The starting design is a helical minibinder of 88 residues that lays its fourth and fifth helices against the target, a DUF3293 domain-containing protein from Acetobacter. All structures and outcomes here are computed predictions, untested by experiment.

Target sequence: MGRVRVLSPALFRAYCLTAYRAGALDVRVGRRARNVTERGDIVFLSACNPGGRRYPDRWNGRMMERLSEQLRRYDYIAGEGRLGRWAESLVAARMPLAKSLCLARLFRQNGVVLVRRDQIARLILLR

Starting binder: MSEKVKKIFEEAKKKGNPLREVLKEARKLIKEKESKKEFLELFEGYLEVYGNKDKGIYNALMTFLVRKGEEELTNEVFKEYKKKFLEQ

Backbone model:
Amino acid sequence: MGRVRVLSPALFRAYCLTAYRAGALDVRVGRRARNVTERGDIVFLSACNPGGRRYPDRWNGRMMERLSEQLRRYDYIAGEGRLGRWAESLVAARMPLAKSLCLARLFRQNGVVLVRRDQIARLILLR
Amino acid sequence: MSEKVKKIFEEAKKKGNPLREVLKEARKLIKEKESKKEFLELFEGYLEVYGNKDKGIYNALMTFLVRKGEEELTNEVFKEYKKKFLEQ
């Protein structure tokens, strides 16, 4: 018997309601990002809690270290996604969307949050 | 499709951002208590005109509905998304 890693309406809703914060960025899916002054893509992505299931903090820490190794060629800053009492480590990285989706798939994430200057922040789903 | 929904699409075609116009009308329908049926007609009509294989359209619509607190409508759109893209 295995766990099903399926995007659900509740999980999708949680992603939309989450505050994505890193440095001066404070972003919500479906809202225009503030404090984005440079052109180009910013992507919020995480290696924590694959499939939206809770994992131990130490495991998540290891996964975030592995994600950081994959990001060594990109400018990124550490941040968090927060919804009520729930918080999850993530990064905001300046990188091509396509590469970020490859990484999200590698770490079994459901998607990434894409931020561009003067645009509504978008949740880009892998599935 | 009702005449109301047809007129919405005809006006949206004339503008450069039809998704934005559809979402604007969806907001009006949600304010009306009997909006669920007309909302679903608008959603189906939008897909018929602008392509029904684009995950981005479903995502934008679900995001909009979540922002408006429309849990039941979000679940209805997600059901179609799942059927078209996750159960293939």

On binder helix 4, M62, T63 and V66 cover a largely nonpolar patch around the target's F12 and C16, while the binder's N59 and R67 hydrogen-bond to the target backbone. On helix 5, F78 rests against target residues L7 to P9, and the binder's Y81 and L86 reach the target's R127. Each mutant is built from and compared with the best design so far, the incumbent.

The first mutation, K55Y, replaces a helix 4 lysine that only grazes the target's L126 and R127. The mutant is a poorer predicted binder and has no reliable placement on the target. A rigid ring may fit this spot less easily than a flexible lysine.

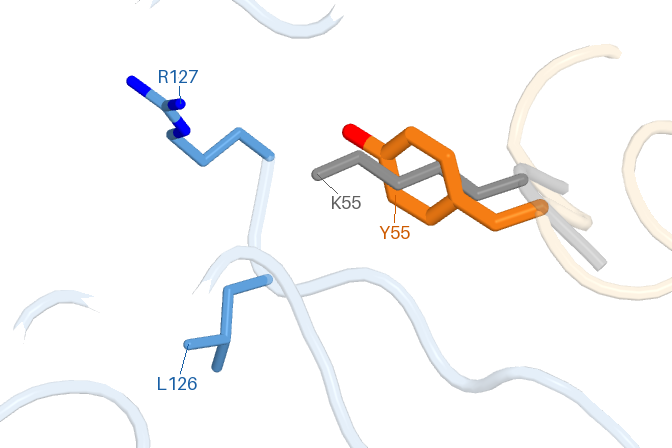
K55Y overlaid on the incumbent's pose, with the old side chain gray, the new one orange and the target's L126 and R127 blue. In every panel, a dashed line is a polar contact in that particular model; the discussion ignores those that don't recur across predictions.

F9L changes a helix 1 residue that makes no lasting contact with the target. It is predicted to be harmless, but brings no gain and is not kept. Leucine also stays out of the interface, which probably explains the tie.

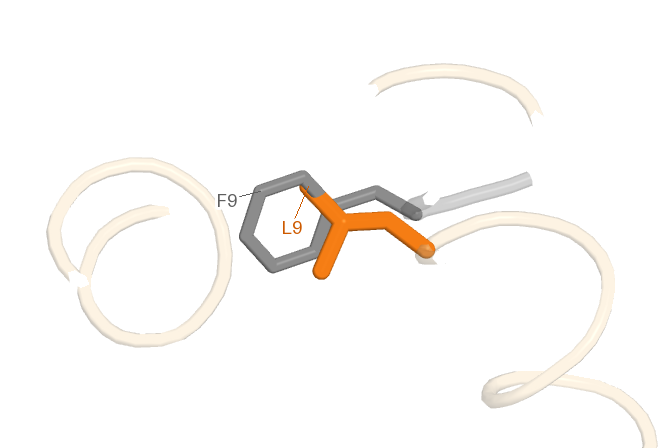
F9L, with no target residue near enough to draw.

T63F enlarges a helix 4 residue lying against the target's C16 and V29. Predicted binding is about the same, and the incumbent stays. The binder shifts, setting the ring against target F12, C16 and L123 and bringing its own Y58 into contact. However, its N59 and R67 lose their hydrogen bonds, so gains and losses may cancel.

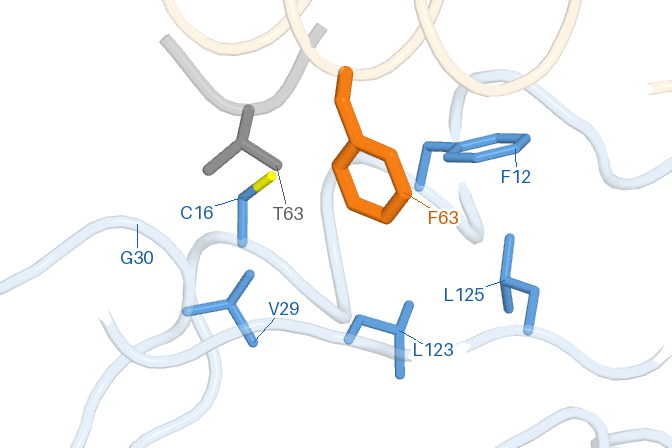
T63F among the target's F12, C16, V29 and L123.

R67M removes the helix 4 arginine that bonds to the backbone of target C16 and lies against target R31. The change is predicted to be harmful, leaving the docking uncertain. Methionine avoids pairing two positive charges, but the hydrogen bond it cannot make seems to matter more.

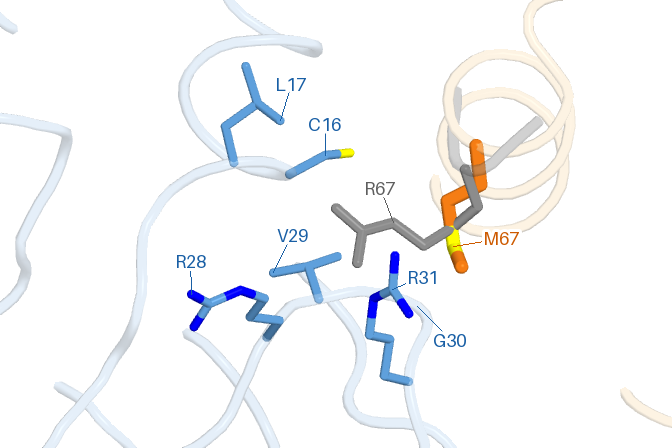
R67M near the target's C16 and R31.

The next mutant combines M62H and R67K on helix 4 with E71Q and F78V on helix 5. The old residues touch the target's F12, C16 and R31, R13, and L7 to P9, respectively. This is a poorer predicted binder, with no dependable pose. Weaker nonpolar packing is a plausible cause, though no single mutation can be blamed.

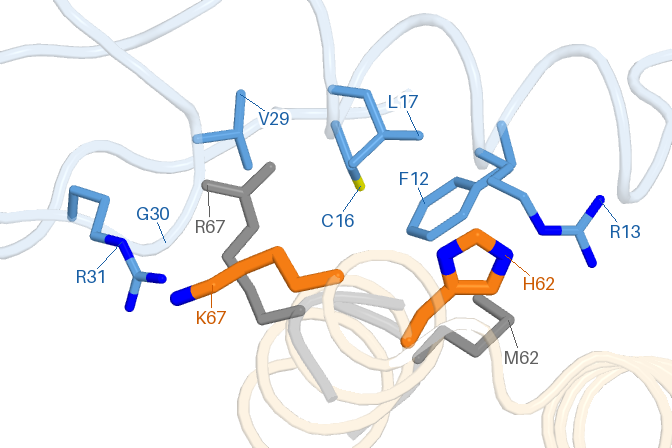
R67K and M62H overlaid on the incumbent's pose, near target F12, C16 and R31.

K55E reverses a charge beside the target's R127, while F78Q replaces the ring on target L7, S8 and P9. Together they are predicted to be harmful, and the binder's position becomes unclear. Either the charge reversal or the lost ring could be responsible.

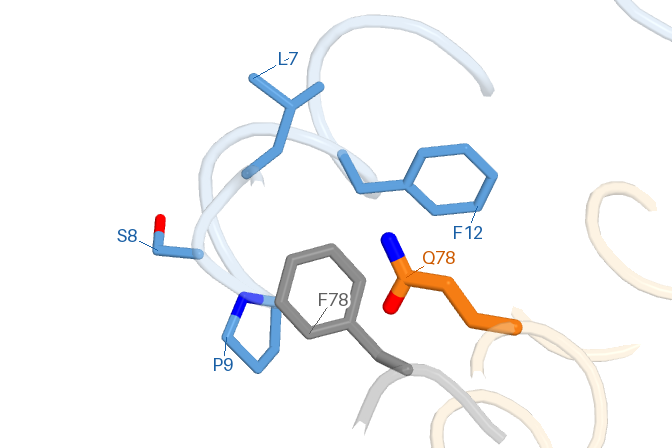
F78Q beside the target's L7, S8, P9 and F12.

F9L now returns with P18I in a loop, A26V in helix 2, and E71K. Of the old residues, only E71 steadily touches the target, at R13. The result is a better predicted binder and becomes the incumbent. None of the new side chains holds a steady contact, so the interface offers no clear explanation; improved packing within the binder is one possibility.

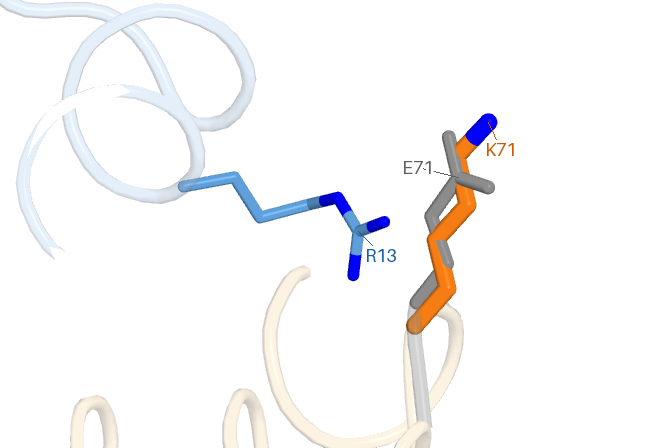
E71K and the target's R13.

In this incumbent, K55 and N59 bond to the target backbone at R127 and L123, while the binder's F78 and L86 keep their original partners. Combining K55W, N59F, F78I and L86E gives a much poorer predicted binder that cannot be placed with confidence. Putting bulky rings where two hydrogen bonds were may contribute, but the effects cannot be separated.

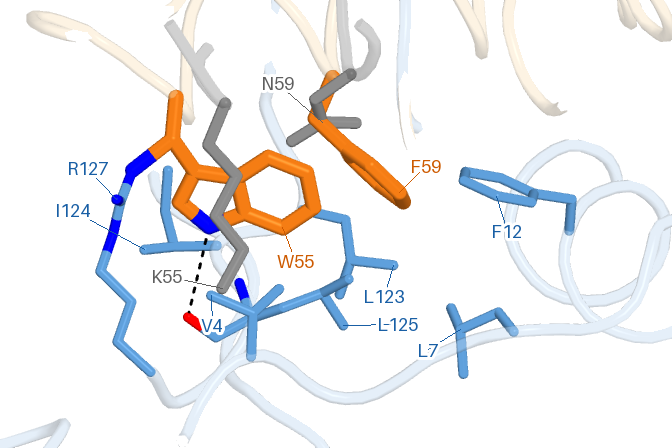
N59F and K55W near the target's F12, L123 and R127.

L86K alone swaps the helix 5 leucine that leans on the target's R127. It is predicted to be harmful. Lysine does not maintain the contact, perhaps because the arginine repels it.

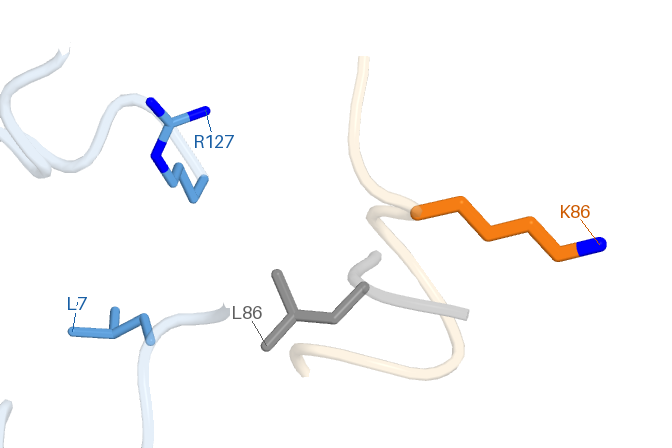
L86K with the target's L7 and R127.

K55Y, N59Y and Y81F alter three hydrogen-bond partners of the target backbone, and the accompanying V66R replaces a valine nestled among target F12, R13, C16 and L17. This mutant is a far poorer predicted binder, with no trustworthy pose. Disrupted hydrogen bonds and a long, charged side chain in a snug site are both reasonable suspects.

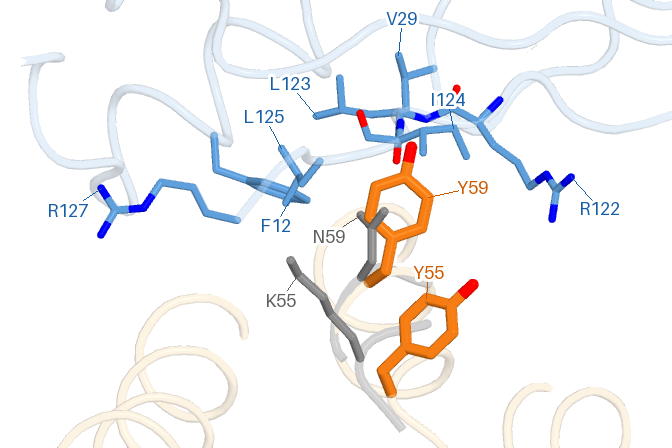
N59Y and K55Y overlaid on the incumbent's pose, near target L123, L125 and R127.

G56A adds a methyl group to a helix 4 glycine that has no regular target contact. It is predicted to be very helpful and is carried forward. Alanine makes no steady contact either, but the pose shifts. On binder helix 3, E41 and L42 now meet the target's I120, and E41 forms a salt bridge with target R32, while the binder's T63 and V66 give up some packing. Alanine favors helices more than glycine does, so it may act by firming up the fold or adjusting how the helices sit together.

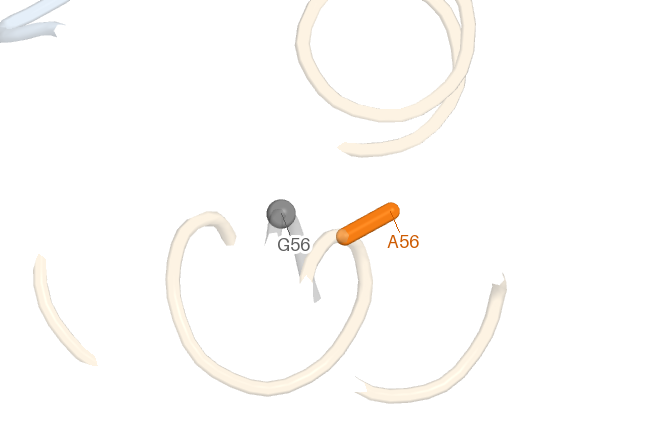
G56A, with no target residue within drawing range.

N17L changes a loop residue outside the interface, and E48D shortens a helix 3 side chain that forms a salt bridge with the target's R116. The pair yields a better predicted binder, the new incumbent. Aspartate keeps the bridge. The binder's V66 regains target F12 and its Y81 again bonds to target R127, though its T74 and N75 lose contacts. Which mutation helps is unresolved.

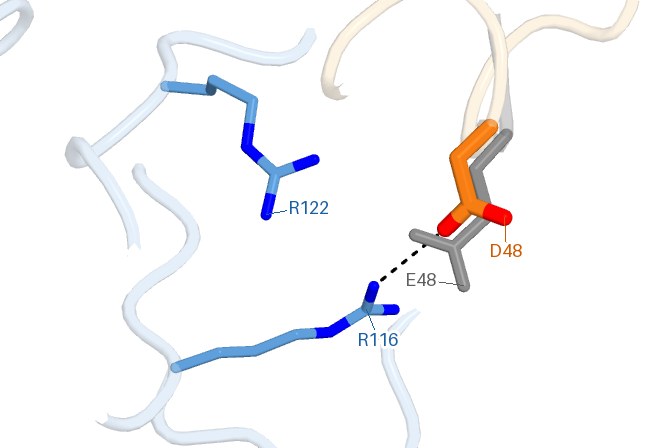
E48D with the target's R116 and R122.

Y46W and Y81L replace two tyrosines that both pack and hydrogen-bond. Y46, on helix 3, lies against target R122 and I124 and bonds to the backbone of L123; the binder's Y81 lies against target L125 and bonds to the backbone of R127. The double change is predicted to be very harmful, and no convincing pose emerges. Neither replacement has tyrosine's hydroxyl or shape, which may explain the loss.

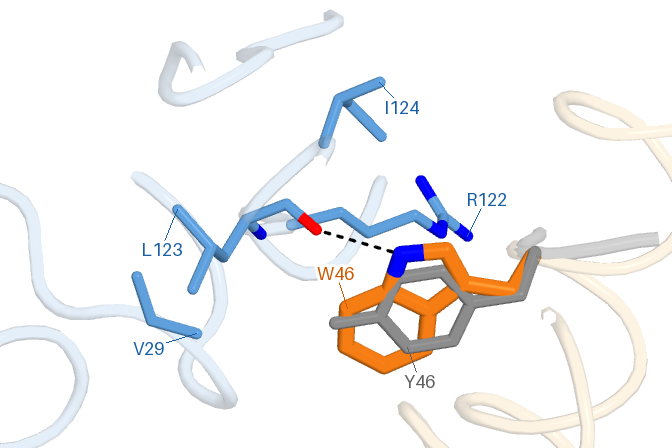
Y46W beside the target's R122, L123 and I124.

L42Y enlarges the leucine touching target I120, and F78T shrinks the side chain covering target L7, S8, P9 and F12. A much poorer predicted binder results. The tyrosine keeps I120 and adds a bond to the backbone of target G30, but threonine reaches only P9, and the binder's Y46 loses its hydrogen bond and some packing. These losses apparently outweigh the new bond.

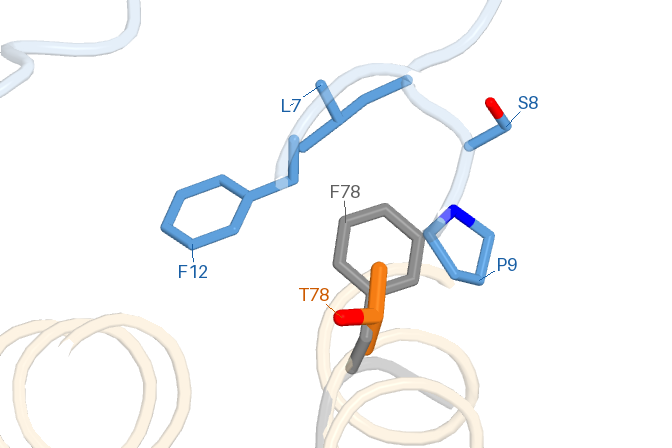
F78T against the target's L7, S8, P9 and F12.

E41R reverses the charge paired with target R32, while F85Y alters a helix 5 residue that just brushes target R127. The combination is predicted to be harmful. The new arginine still touches target I120 but faces a like charge, the tyrosine makes no steady contact, and the binder's F78 slips off target L7 and F12. The broken salt bridge is a likely contributor, though it is not tested alone.

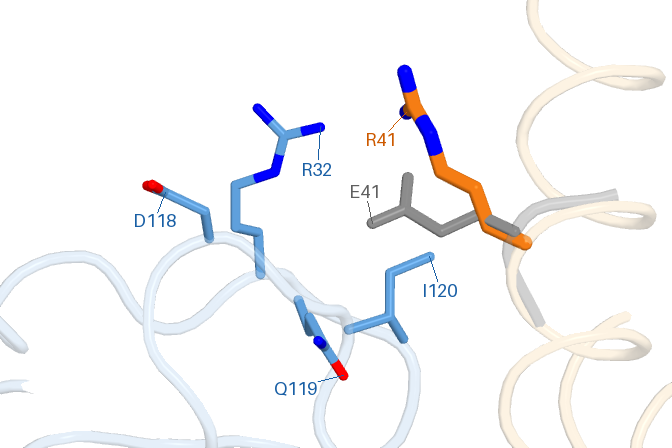
E41R near the target's R32 and I120.

M62I changes the methionine on target F12, and R67W replaces an arginine now bonded to the target backbone at both C16 and V29. This mutant is a far poorer predicted binder, and its placement is uncertain. Tryptophan probably cannot reproduce those bonds, and branched isoleucine may also fit less well.

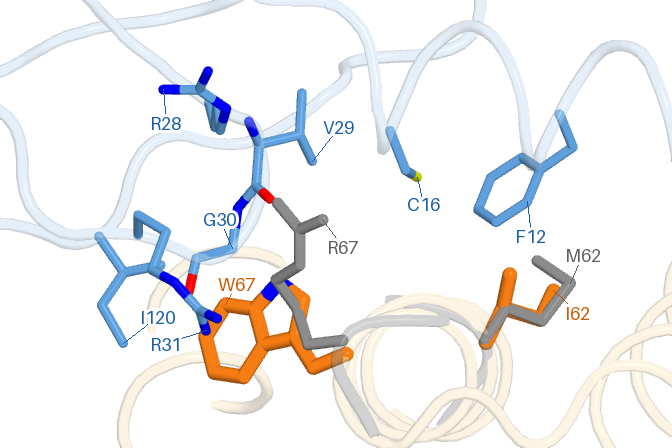
R67W and M62I overlaid on the incumbent's pose, near target F12, C16 and V29.

The best design overall carries F9L, N17L, P18I, A26V, E48D, G56A and E71K. It is a far better predicted binder than the start, with a confidently modelled interface.

Final binder: MSEKVKKILEEAKKKGLILREVLKEVRKLIKEKESKKEFLELFEGYLDVYGNKDKAIYNALMTFLVRKGEKELTNEVFKEYKKKFLEQ

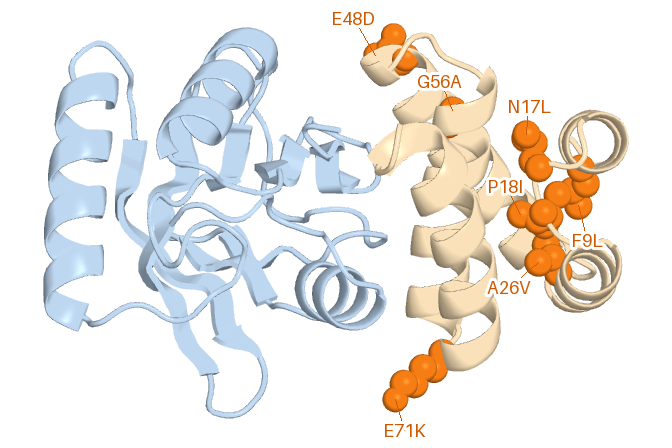
The final complex, with the target pale blue, the binder pale orange and side chains that differ from the start as orange spheres.

Against this target, the predictions favor nonpolar cover for the region around F12, supplied by the binder's M62, V66 and aromatic F78, plus a leucine at binder position 86 against target R127. They favor side chains that hydrogen-bond to the target backbone: the binder's K55 and R67, and its tyrosines at 46, 50 and 81. On helix 3, acids at 41 and 48 meet the target's R32 and R116, while the binder's nonpolar L42 and V49 cover target I120 and I124. Alanine is strongly preferred to glycine at binder position 56, despite making no steady contact.

The predictions argue against tyrosine at 55, methionine at 67 and lysine at 86. With less certainty, since these changes come only in combinations, they also discourage shrinking F78, putting rings at 59, replacing Y46 or Y81, and placing a positive charge at 41 or 66.